The target is a DUF7508 domain-containing protein from Actinomycetota, possibly just one domain of it.

Target sequence: MGIRLDKPWERLDSDSVSSLQAQLGVYQVADGDGNVLSVGYAGARHPFGIRSALEHEIRLHGKKATLFRYEFTSNYRSRWDELLMLHLHDHGQLPDHQRDEEGRVGRLSPN

Starting nanobody, numbered sequentially like the target: QVQLVESGGGLVQPGGSLRLSCAASGSTVEDAFHGWYRQAPGKQRELVAHISLLGILDYADSVKGRFTISRDNAKNTVYLQMNSLKPEDTAVYYCNEDRLIEGGSLYSPFYVESSWGQGTQVTVSS

Predicted structure:
Amino acid sequence: MGIRLDKPWERLDSDSVSSLQAQLGVYQVADGDGNVLSVGYAGARHPFGIRSALEHEIRLHGKKATLFRYEFTSNYRSRWDELLMLHLHDHGQLPDHQRDEEGRVGRLSPN
Amino acid sequence: QVQLVESGGGLVQPGGSLRLSCAASGSTVEDAFHGWYRQAPGKQRELVAHISLLGILDYADSVKGRFTISRDNAKNTVYLQMNSLKPEDTAVYYCNEDRLIEGGSLYSPFYVESSWGQGTQVTVSS
């Protein structure tokens, strides 16, 4: 079992996004009740790292995208897969728009 | 299909000003990231100015305080106002648009589809 992203939630708005360092990593976005809407990453091809991703998440989820938390890491792909596997374990399914990843994430399990 | 057409380049004296325009078609400038890049002969293309989806502005250190990027949503156009021009600003200037793509395993919240204009020449000389 991997390590969950258990940091306190931060409020997702343009002020908080503009204050972030433009670095690579992983993140979660949630609604105001803490229900996770996305588990994502920002890789080397993202122009401003996690900042750019969070702007996209706000556009994708609109008013629902209320909370976020993140982790800077150069190992973003492995960490993203770990967070997806933990989410699938904890909730029985991935966030709605990410359900296509369930087959791939299941194949990454030690089996 | 997205097309970007730059205009407004030209020859200008040191200390002069130019305003570059990037007219977009096939996309909505409000819904994408935009950047102005420049490339001088023999050099790599470099970021000059960038405007995010939320309007967050970033500038290369060499142009801060002199250049301003903006969007006009009604005209579907991105601008670069260039003031206090220097010979070192001589380059071909390119407009870039990065659009976010949604989808399965090819989809990352950050994955982008990029479009580039053909460029406009800016020459600063006596």
């Amino acid at each position: 079992m991997g390590i969950r992203l258990d940091k306190p939630w931060e409020r997702l708005d343009s002020d908080s996004v503009s204050s972030l360092q433009a670095q690579l990593g992983v993140y979660q976005v949630a609604d105001g009740d803490g229900n996770v809407l996305s588990v994502g990453y920002a890789g080397a091809r993202h122009p401003f790292g996690i900042r750019s991703a969070l702007e996209h998440e706000i556009r994708l989820h609109g008013k629902k995208a209320t909370l976020f938390r993140y982790e800077f890491t150069s190992n973003y792909r492995s960490r993203w897969d770990e967070l997806l596997m933990l989410h699938l374990h904890d909730h029985g399914q991935l966030p709605d728009h990410q359900r296509d990843e369930e087959g791939r994430v299941g194949r990454l399990s030690p089996n | 299909q997205v097309q970007l057409v730059e205009s407004g380049g030209g020859l200008v004296q040191p200390g002069g000003s130019l305003r570059l325009s990037c007219a977009a078609s096939g996309s909505t400038v409000e819904d994408a990231f935009h950047g102005w890049y420049r490339q001088a002969p023999g050099k790599q293309r470099e970021l000059v100015a960038h405007i995010s989806l939320l309007g967050i502005l970033d500038y290369a250190d060499s142009v801060k305080g002199r250049f301003t990027i903006s969007r006009d949503n009604a005209k579907n156009t991105v601008y670069l106002q260039m003031n206090s021009l220097k010979p070192e600003d001589t380059a071909v200037y390119y407009c870039n648009e990065d659009r976010l793509i949604e989808g399965g395993s090819l989809y990352s919240p950050f994955y982008v589809e990029s479009s580039w204009g053909q460029g406009t020449q800016v020459t600063v000389s006596s």

All structures here, and every verdict on whether a mutation helps, harms or leaves binding alone, come from computation rather than measurement.

What does L54T + L100V + S105G do to the starting design, our first template?

Prediction: The variant is far less likely to bind, by the model, and has no reliable pose. In the template, CDR2 Leu54 rests against target Ser14 and Glu55, CDR3 Leu100 lies on target His56, and Ser105 only grazes the target. Shortening both leucines may leave too little nonpolar contact.

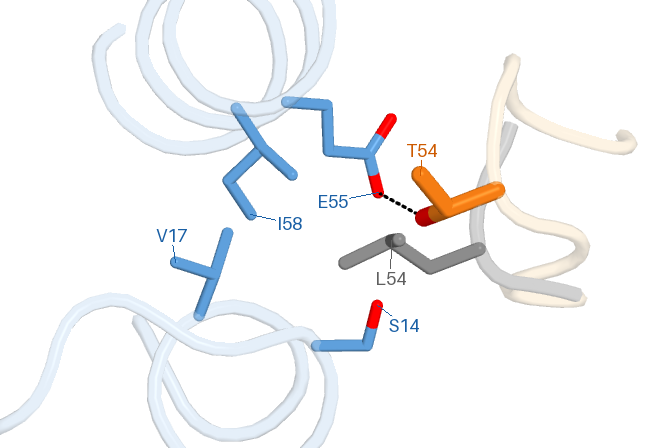
L54T near target Ser14, Val17, Glu55 and Ile58, with the old side chain gray, the new one orange and target residues blue. Dashes in these pictures mark polar contacts in a single prediction; the discussion ignores those that don't recur across predictions.

How does D31G + S105T + Y111L compare?

Prediction: It is inferior by the score, and its placement is uncertain. Glycine cannot make the salt bridge from CDR1 Asp31 to target Arg59. That is a plausible cause, since binder Ser105 and Tyr111 had only marginal contacts to lose.

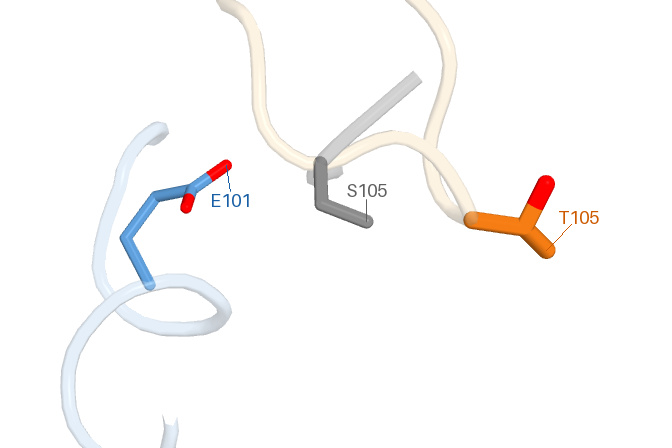
S105T beside target Glu101, overlaid on the template's pose.

What happens with F33H + S105Y + S108F?

Prediction: These mutations are predicted to boost binding greatly, and the variant becomes the template. CDR1 His33 keeps phenylalanine's contact with target Ser52 but not Glu55, while the new CDR3 aromatics merely brush the target. The pose shifts, however, bringing binder Asp98 against target Pro47 and binder Val112 against target Arg45 and His46. The gain may come from this reseating rather than any single side chain.

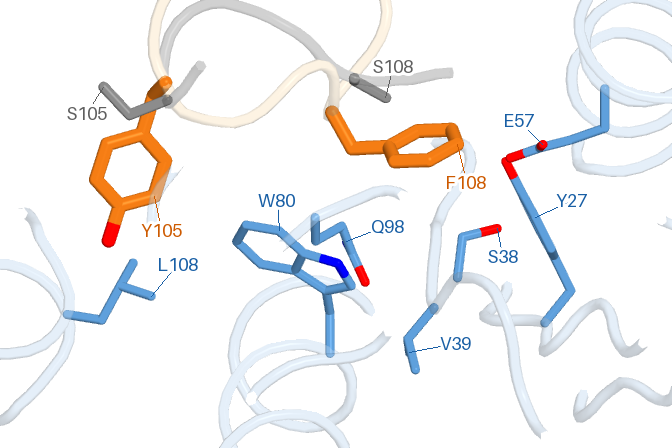
S108F and S105Y with target residues including Trp80, Gln98 and Leu108.

How does I56A + L106V fare?

Prediction: By the model, it is less likely to bind. CDR2 Ile56 lay against target Ser18 and Glu55, which alanine hardly reaches, and Val106 loses leucine's faint contact with target Gln98. New contacts from binder Tyr105 and Tyr107 apparently do not compensate.

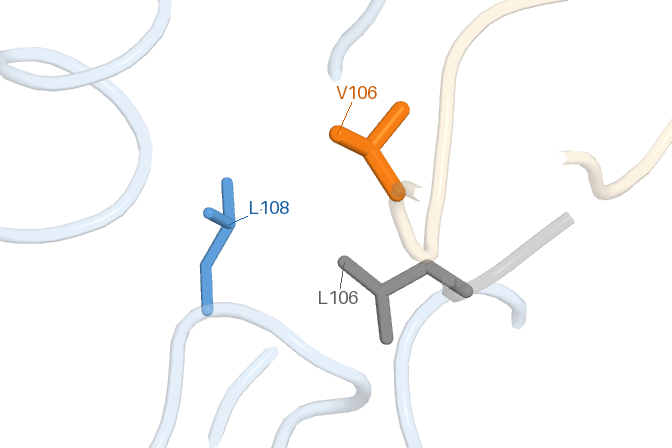
L106V near target Leu108, with the old binder overlaid on the new pose.

What about L54E + G55N, both in CDR2?

Prediction: The pair is predicted to diminish binding sharply, leaving no dependable pose. Binder Leu54 sat against target Glu55 and Ile58, where a glutamate would probably meet a like charge and a nonpolar surface. Replacing binder Gly55 may also strain the turn.

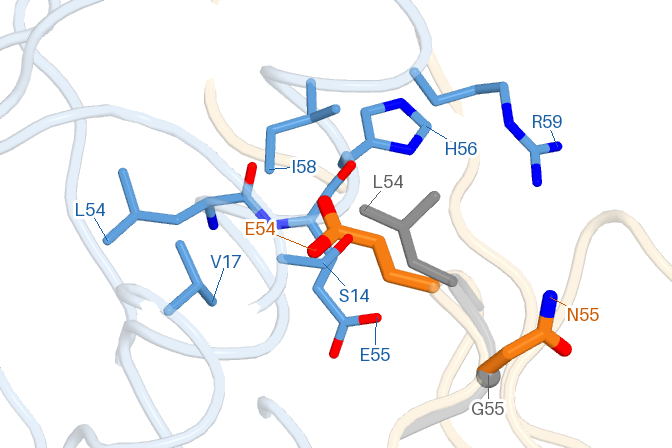
L54E and G55N near target Glu55, Ile58 and Arg59, overlaid on the template's pose.

What follows from L100F + L106Y in CDR3?

Prediction: This variant is superior by the score and takes over as the template. Leu100 touched target Pro47, Ser52 and His56; Phe100 adds His46 and Ala53, suggesting that a broad ring fills this site better. Tyr106 gains a contact with target Val105 and may contribute too, although binder Asp98 and Val112 each give up a contact.

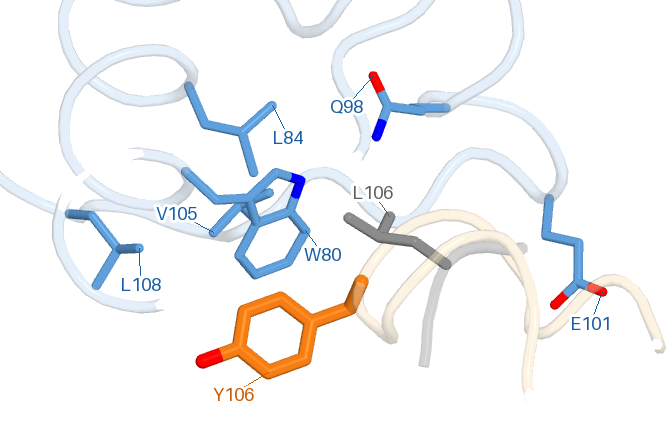
L106Y among target Trp80, Gln98, Glu101, Val105 and Leu108.

Where does F100L + F110L lead?

Prediction: Binding is predicted to diminish. Binder Leu100 misses target Pro47 and Ala53. Leu110 keeps the backbone hydrogen bond to target His46 and still touches Ala53 and His56, but falls short of Glu57 and Leu60. Both sites seem to reward an aromatic ring's reach.

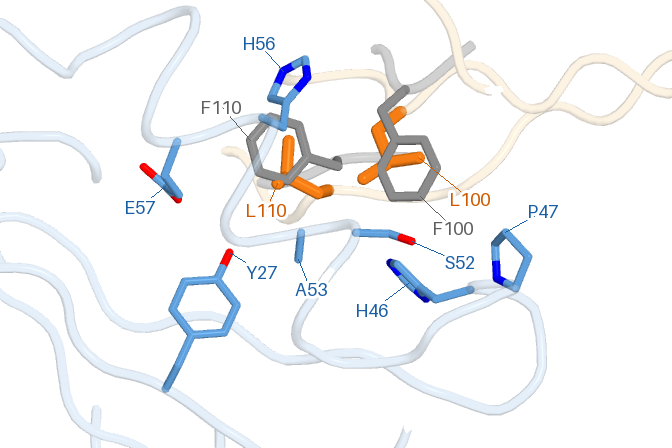
F110L and F100L near target His46, Pro47, Ala53, His56 and Glu57.

What is the effect of S52N + F108Q?

Prediction: The variant is much inferior by the score, with no trustworthy pose. CDR2 Ser52 formed a hydrogen bond to target Glu55, and the longer asparagine may not fit that geometry. Glutamine also removes a ring that skimmed target Tyr41 and Trp80.

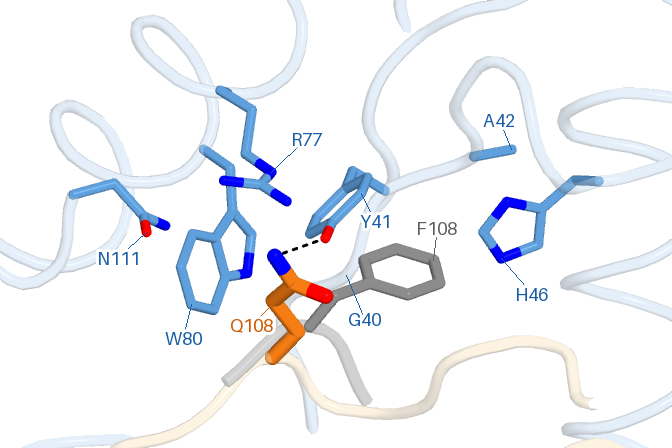
F108Q near target Tyr41, His46, Arg77 and Trp80.

How does the binder respond to D31E + G55D + F100I?

Prediction: It becomes far less likely to bind, by the model. The pose moves, and Glu31 only grazes target Arg59, so keeping the charge does not keep the salt bridge. Asp55 makes no lasting contact and may be repelled by target Glu55. Ile100 retains only target His56 from the patch phenylalanine covered.

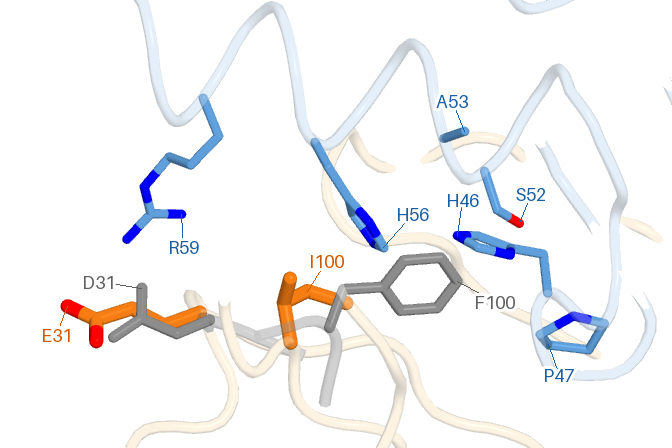
F100I and D31E with target His46, Pro47, Ser52, His56 and Arg59.

What comes of L54I + F108Y?

Prediction: They are predicted to diminish binding greatly. In a shifted pose, Tyr108 settles against target Tyr41, but Ile54 trades target Ile58 for Ser14. The backbone hydrogen bonds from binder position 54 to target Glu55 and from binder Phe110 to target His46 disappear. Even similar side chains can apparently unseat the loops.

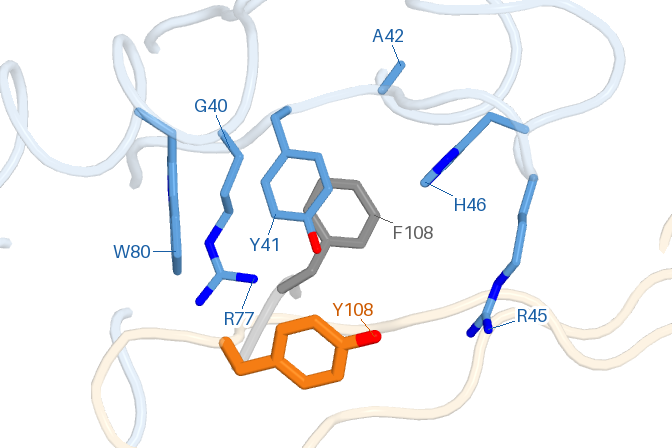
F108Y near target Tyr41, Arg45, His46 and Trp80.

What does S52N + E102S + Y105W bring?

Prediction: By the score it is far inferior, and no convincing pose emerges. Binder Ser52's hydrogen bond to target Glu55 is again at stake, along with Tyr105's contact with target Gln98 and Glu102's slight touch on target Leu60 and His61. The recurrence of Asn52 makes it a suspect, though it is never tested alone.

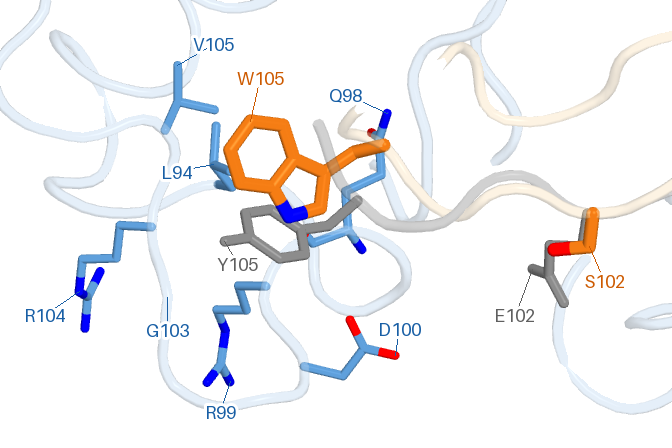
Y105W and E102S with target Gln98, Arg104 and Val105, overlaid on the template's pose.

How does L54G + P109E turn out?

Prediction: The model finds it much less likely to bind and cannot place it reliably. Glycine removes the side chain that covered target Glu55 and Ile58. Binder Pro109 only skirted target Gly40 and Tyr41, but its rigidity may help shape CDR3.

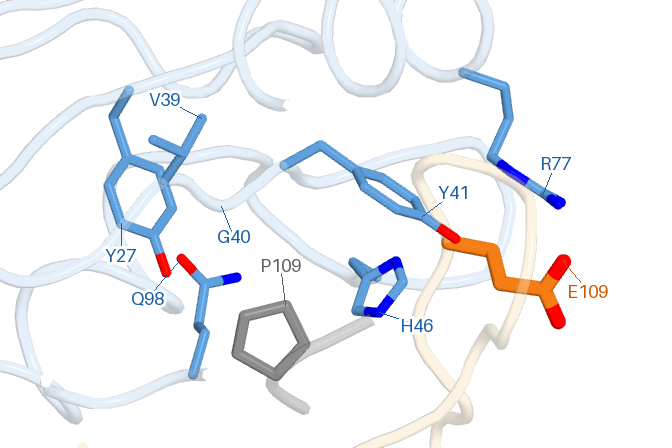
P109E near target Gly40, Tyr41 and Arg77, overlaid on the template's pose.

What happens under D58S + Y106S?

Prediction: A steep drop in binding is predicted, with no settled pose. CDR2 Asp58 formed a salt bridge with target Arg51 and leaned on Phe48, while binder Tyr106 lay on target Val105. Small, neutral serines probably replace neither the charge nor the ring.

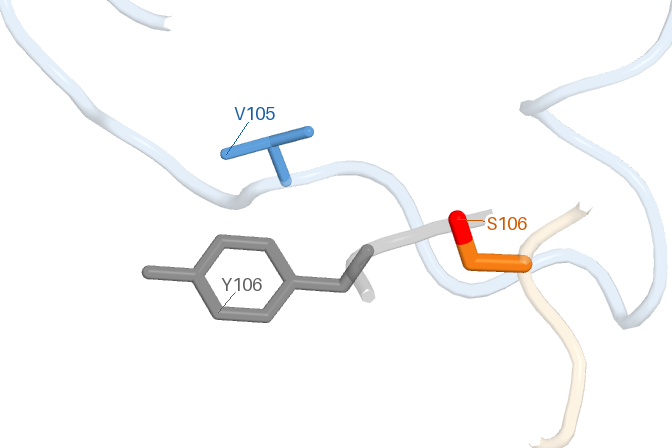
Y106S beside target Val105, overlaid on the template's pose.

How does L54K + F108M measure up?

Prediction: It is markedly inferior by the score and lacks a credible pose. Lysine might seem a partner for target Glu55, but binder Leu54 met that residue through packing and a backbone hydrogen bond, so nonpolar shape may matter more than charge. Met108 also gives up the ring near target Tyr41 and Trp80.

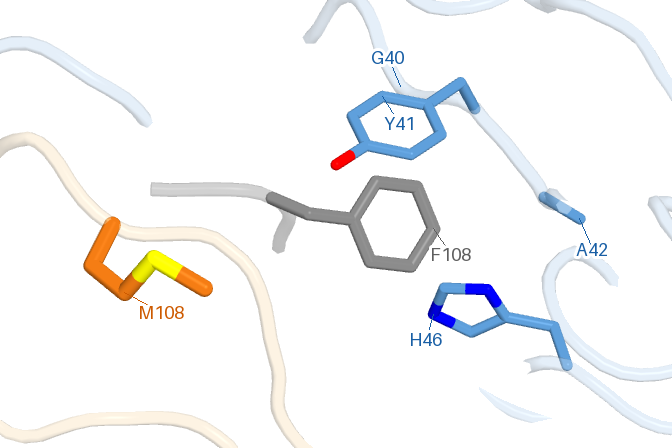
F108M near target Gly40, Tyr41 and His46, overlaid on the template's pose.

What results from D58Y + Y105F?

Prediction: Binding is far less likely, by the model. Binder Tyr58 still touches target Phe48 but cannot form the salt bridge to Arg51, and Phe105 leaves target Gln98. As the pose shifts, binder His33 and Leu53 lose target His56. The missing charge may be what unsettles the interface.

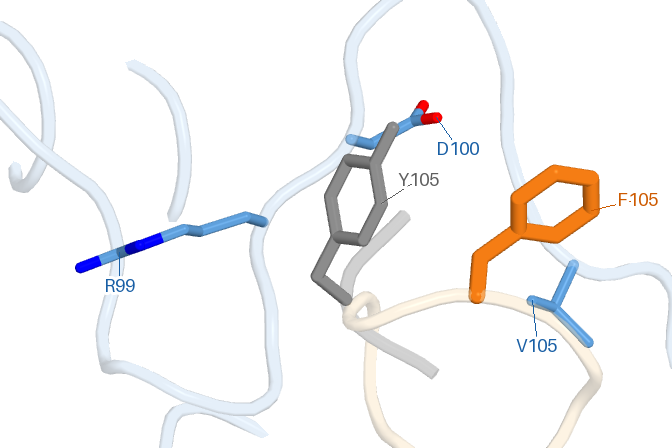
Y105F near target Arg99, Asp100 and Val105, with the old binder overlaid on the new pose.

What does Y105D + F108P do?

Prediction: This combination is predicted to diminish binding severely. Binder Asp105 loses tyrosine's hold on target Gln98, and Pro108 makes only glancing contacts. The pose changes, pulling binder His33 off target Ser52 and binder Leu53 off target Glu55 and His56. Altering CDR3 thus seems to disturb the other loops.

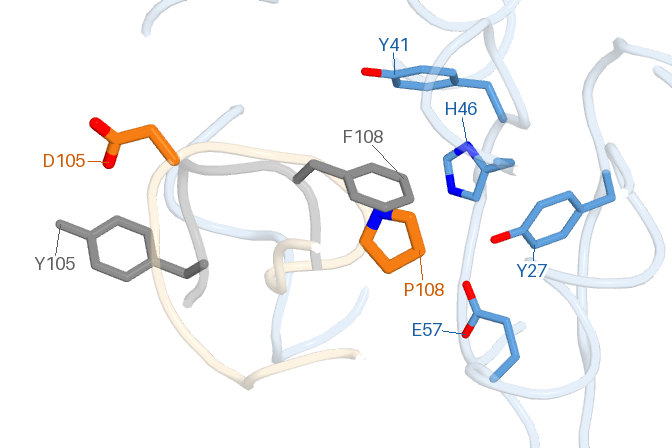
F108P and Y105D with target Tyr27, Tyr41, His46 and Glu57, the old binder overlaid on the new pose.

What about F100W + Y107R?

Prediction: The model rates this variant more likely to bind, making it the template. Trp100 meets the same target residues as phenylalanine, perhaps covering them more fully. Arg107 only brushes target His61 and His97, where tyrosine brushed Trp80. A shift in pose brings binder Phe108 onto target Gln98, but the contacts do not reveal which mutation is responsible.

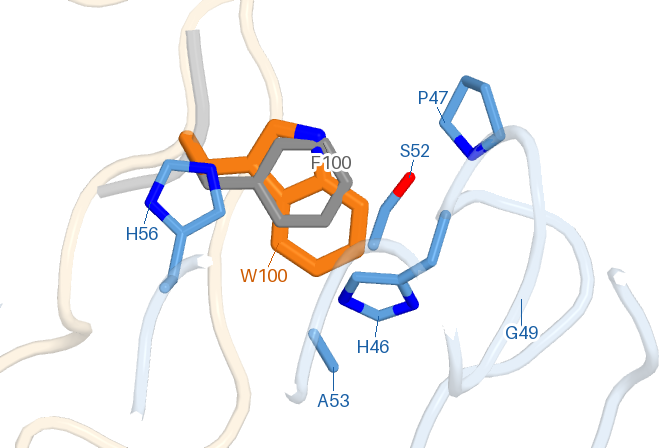
F100W among target His46, Pro47, Ser52, Ala53 and His56.

How does Y106D + Y111F compare?

Prediction: The variant is far inferior by the score. Binder Tyr106 lay against target Gln98, Glu101 and Leu108, with a backbone hydrogen bond to Glu101. Aspartate keeps none of this, perhaps being too short and repelled by Glu101. Binder Phe110 also slips off target Ala53 and Leu60. Position 111 has no persistent contact either way, so Y106D is the likelier cause.

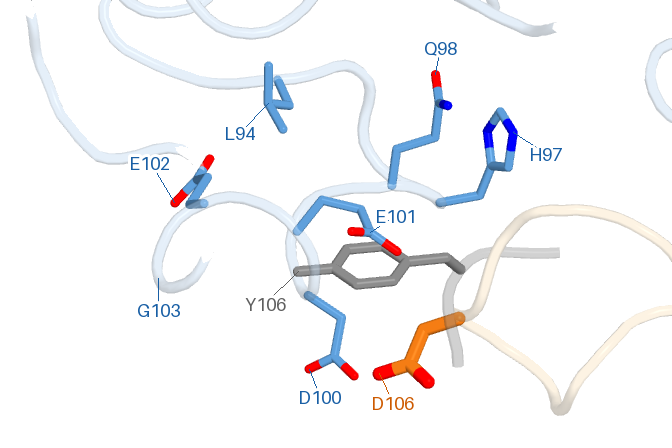
Y106D near target His97, Gln98, Asp100 and Glu101.

The best design carries F33H + L100W + S105Y + L106Y + Y107R + S108F. It has a confidently modelled interface and is far superior to the start by the score.

Final sequence: QVQLVESGGGLVQPGGSLRLSCAASGSTVEDAHHGWYRQAPGKQRELVAHISLLGILDYADSVKGRFTISRDNAKNTVYLQMNSLKPEDTAVYYCNEDRWIEGGYYRFPFYVESSWGQGTQVTVSS

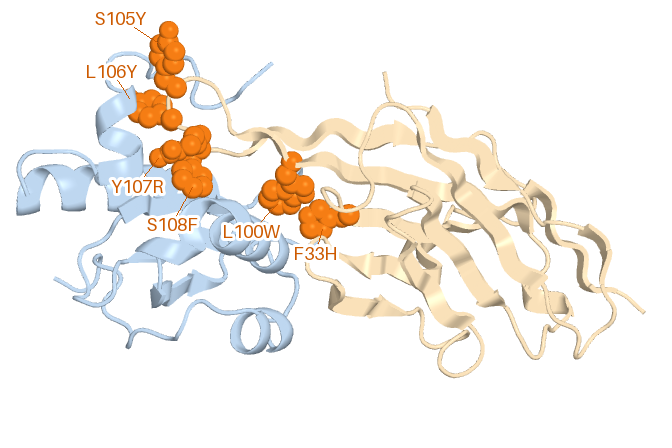
The final complex, with the target pale blue, the binder pale orange and side chains that differ from the start as orange spheres.

Since every variant combines mutations, preferences at single positions are inferences. The predictions favor a large aromatic at binder position 100, spanning target His46, Pro47, Ser52, Ala53 and His56, with binder Phe110 and His33 sharing the His56 contact. Further along CDR3, they favor rings at 105, 106 and 108 against the target surface around Gln98, Glu101 and Arg104.

Around target Glu55, they favor keeping the binder's small hydrogen-bonding Ser52, its nonpolar Leu53, Leu54 and Ile56, and Gly55. Binder Asp31 and Asp58 supply short acidic partners for target Arg59 and Arg51, respectively.

The predictions argue against replacing Leu54, whether with a charged, smaller or differently branched residue, and against breaking either salt bridge, enlarging binder Ser52, or trading the CDR3 rings at the interface for smaller or acidic side chains.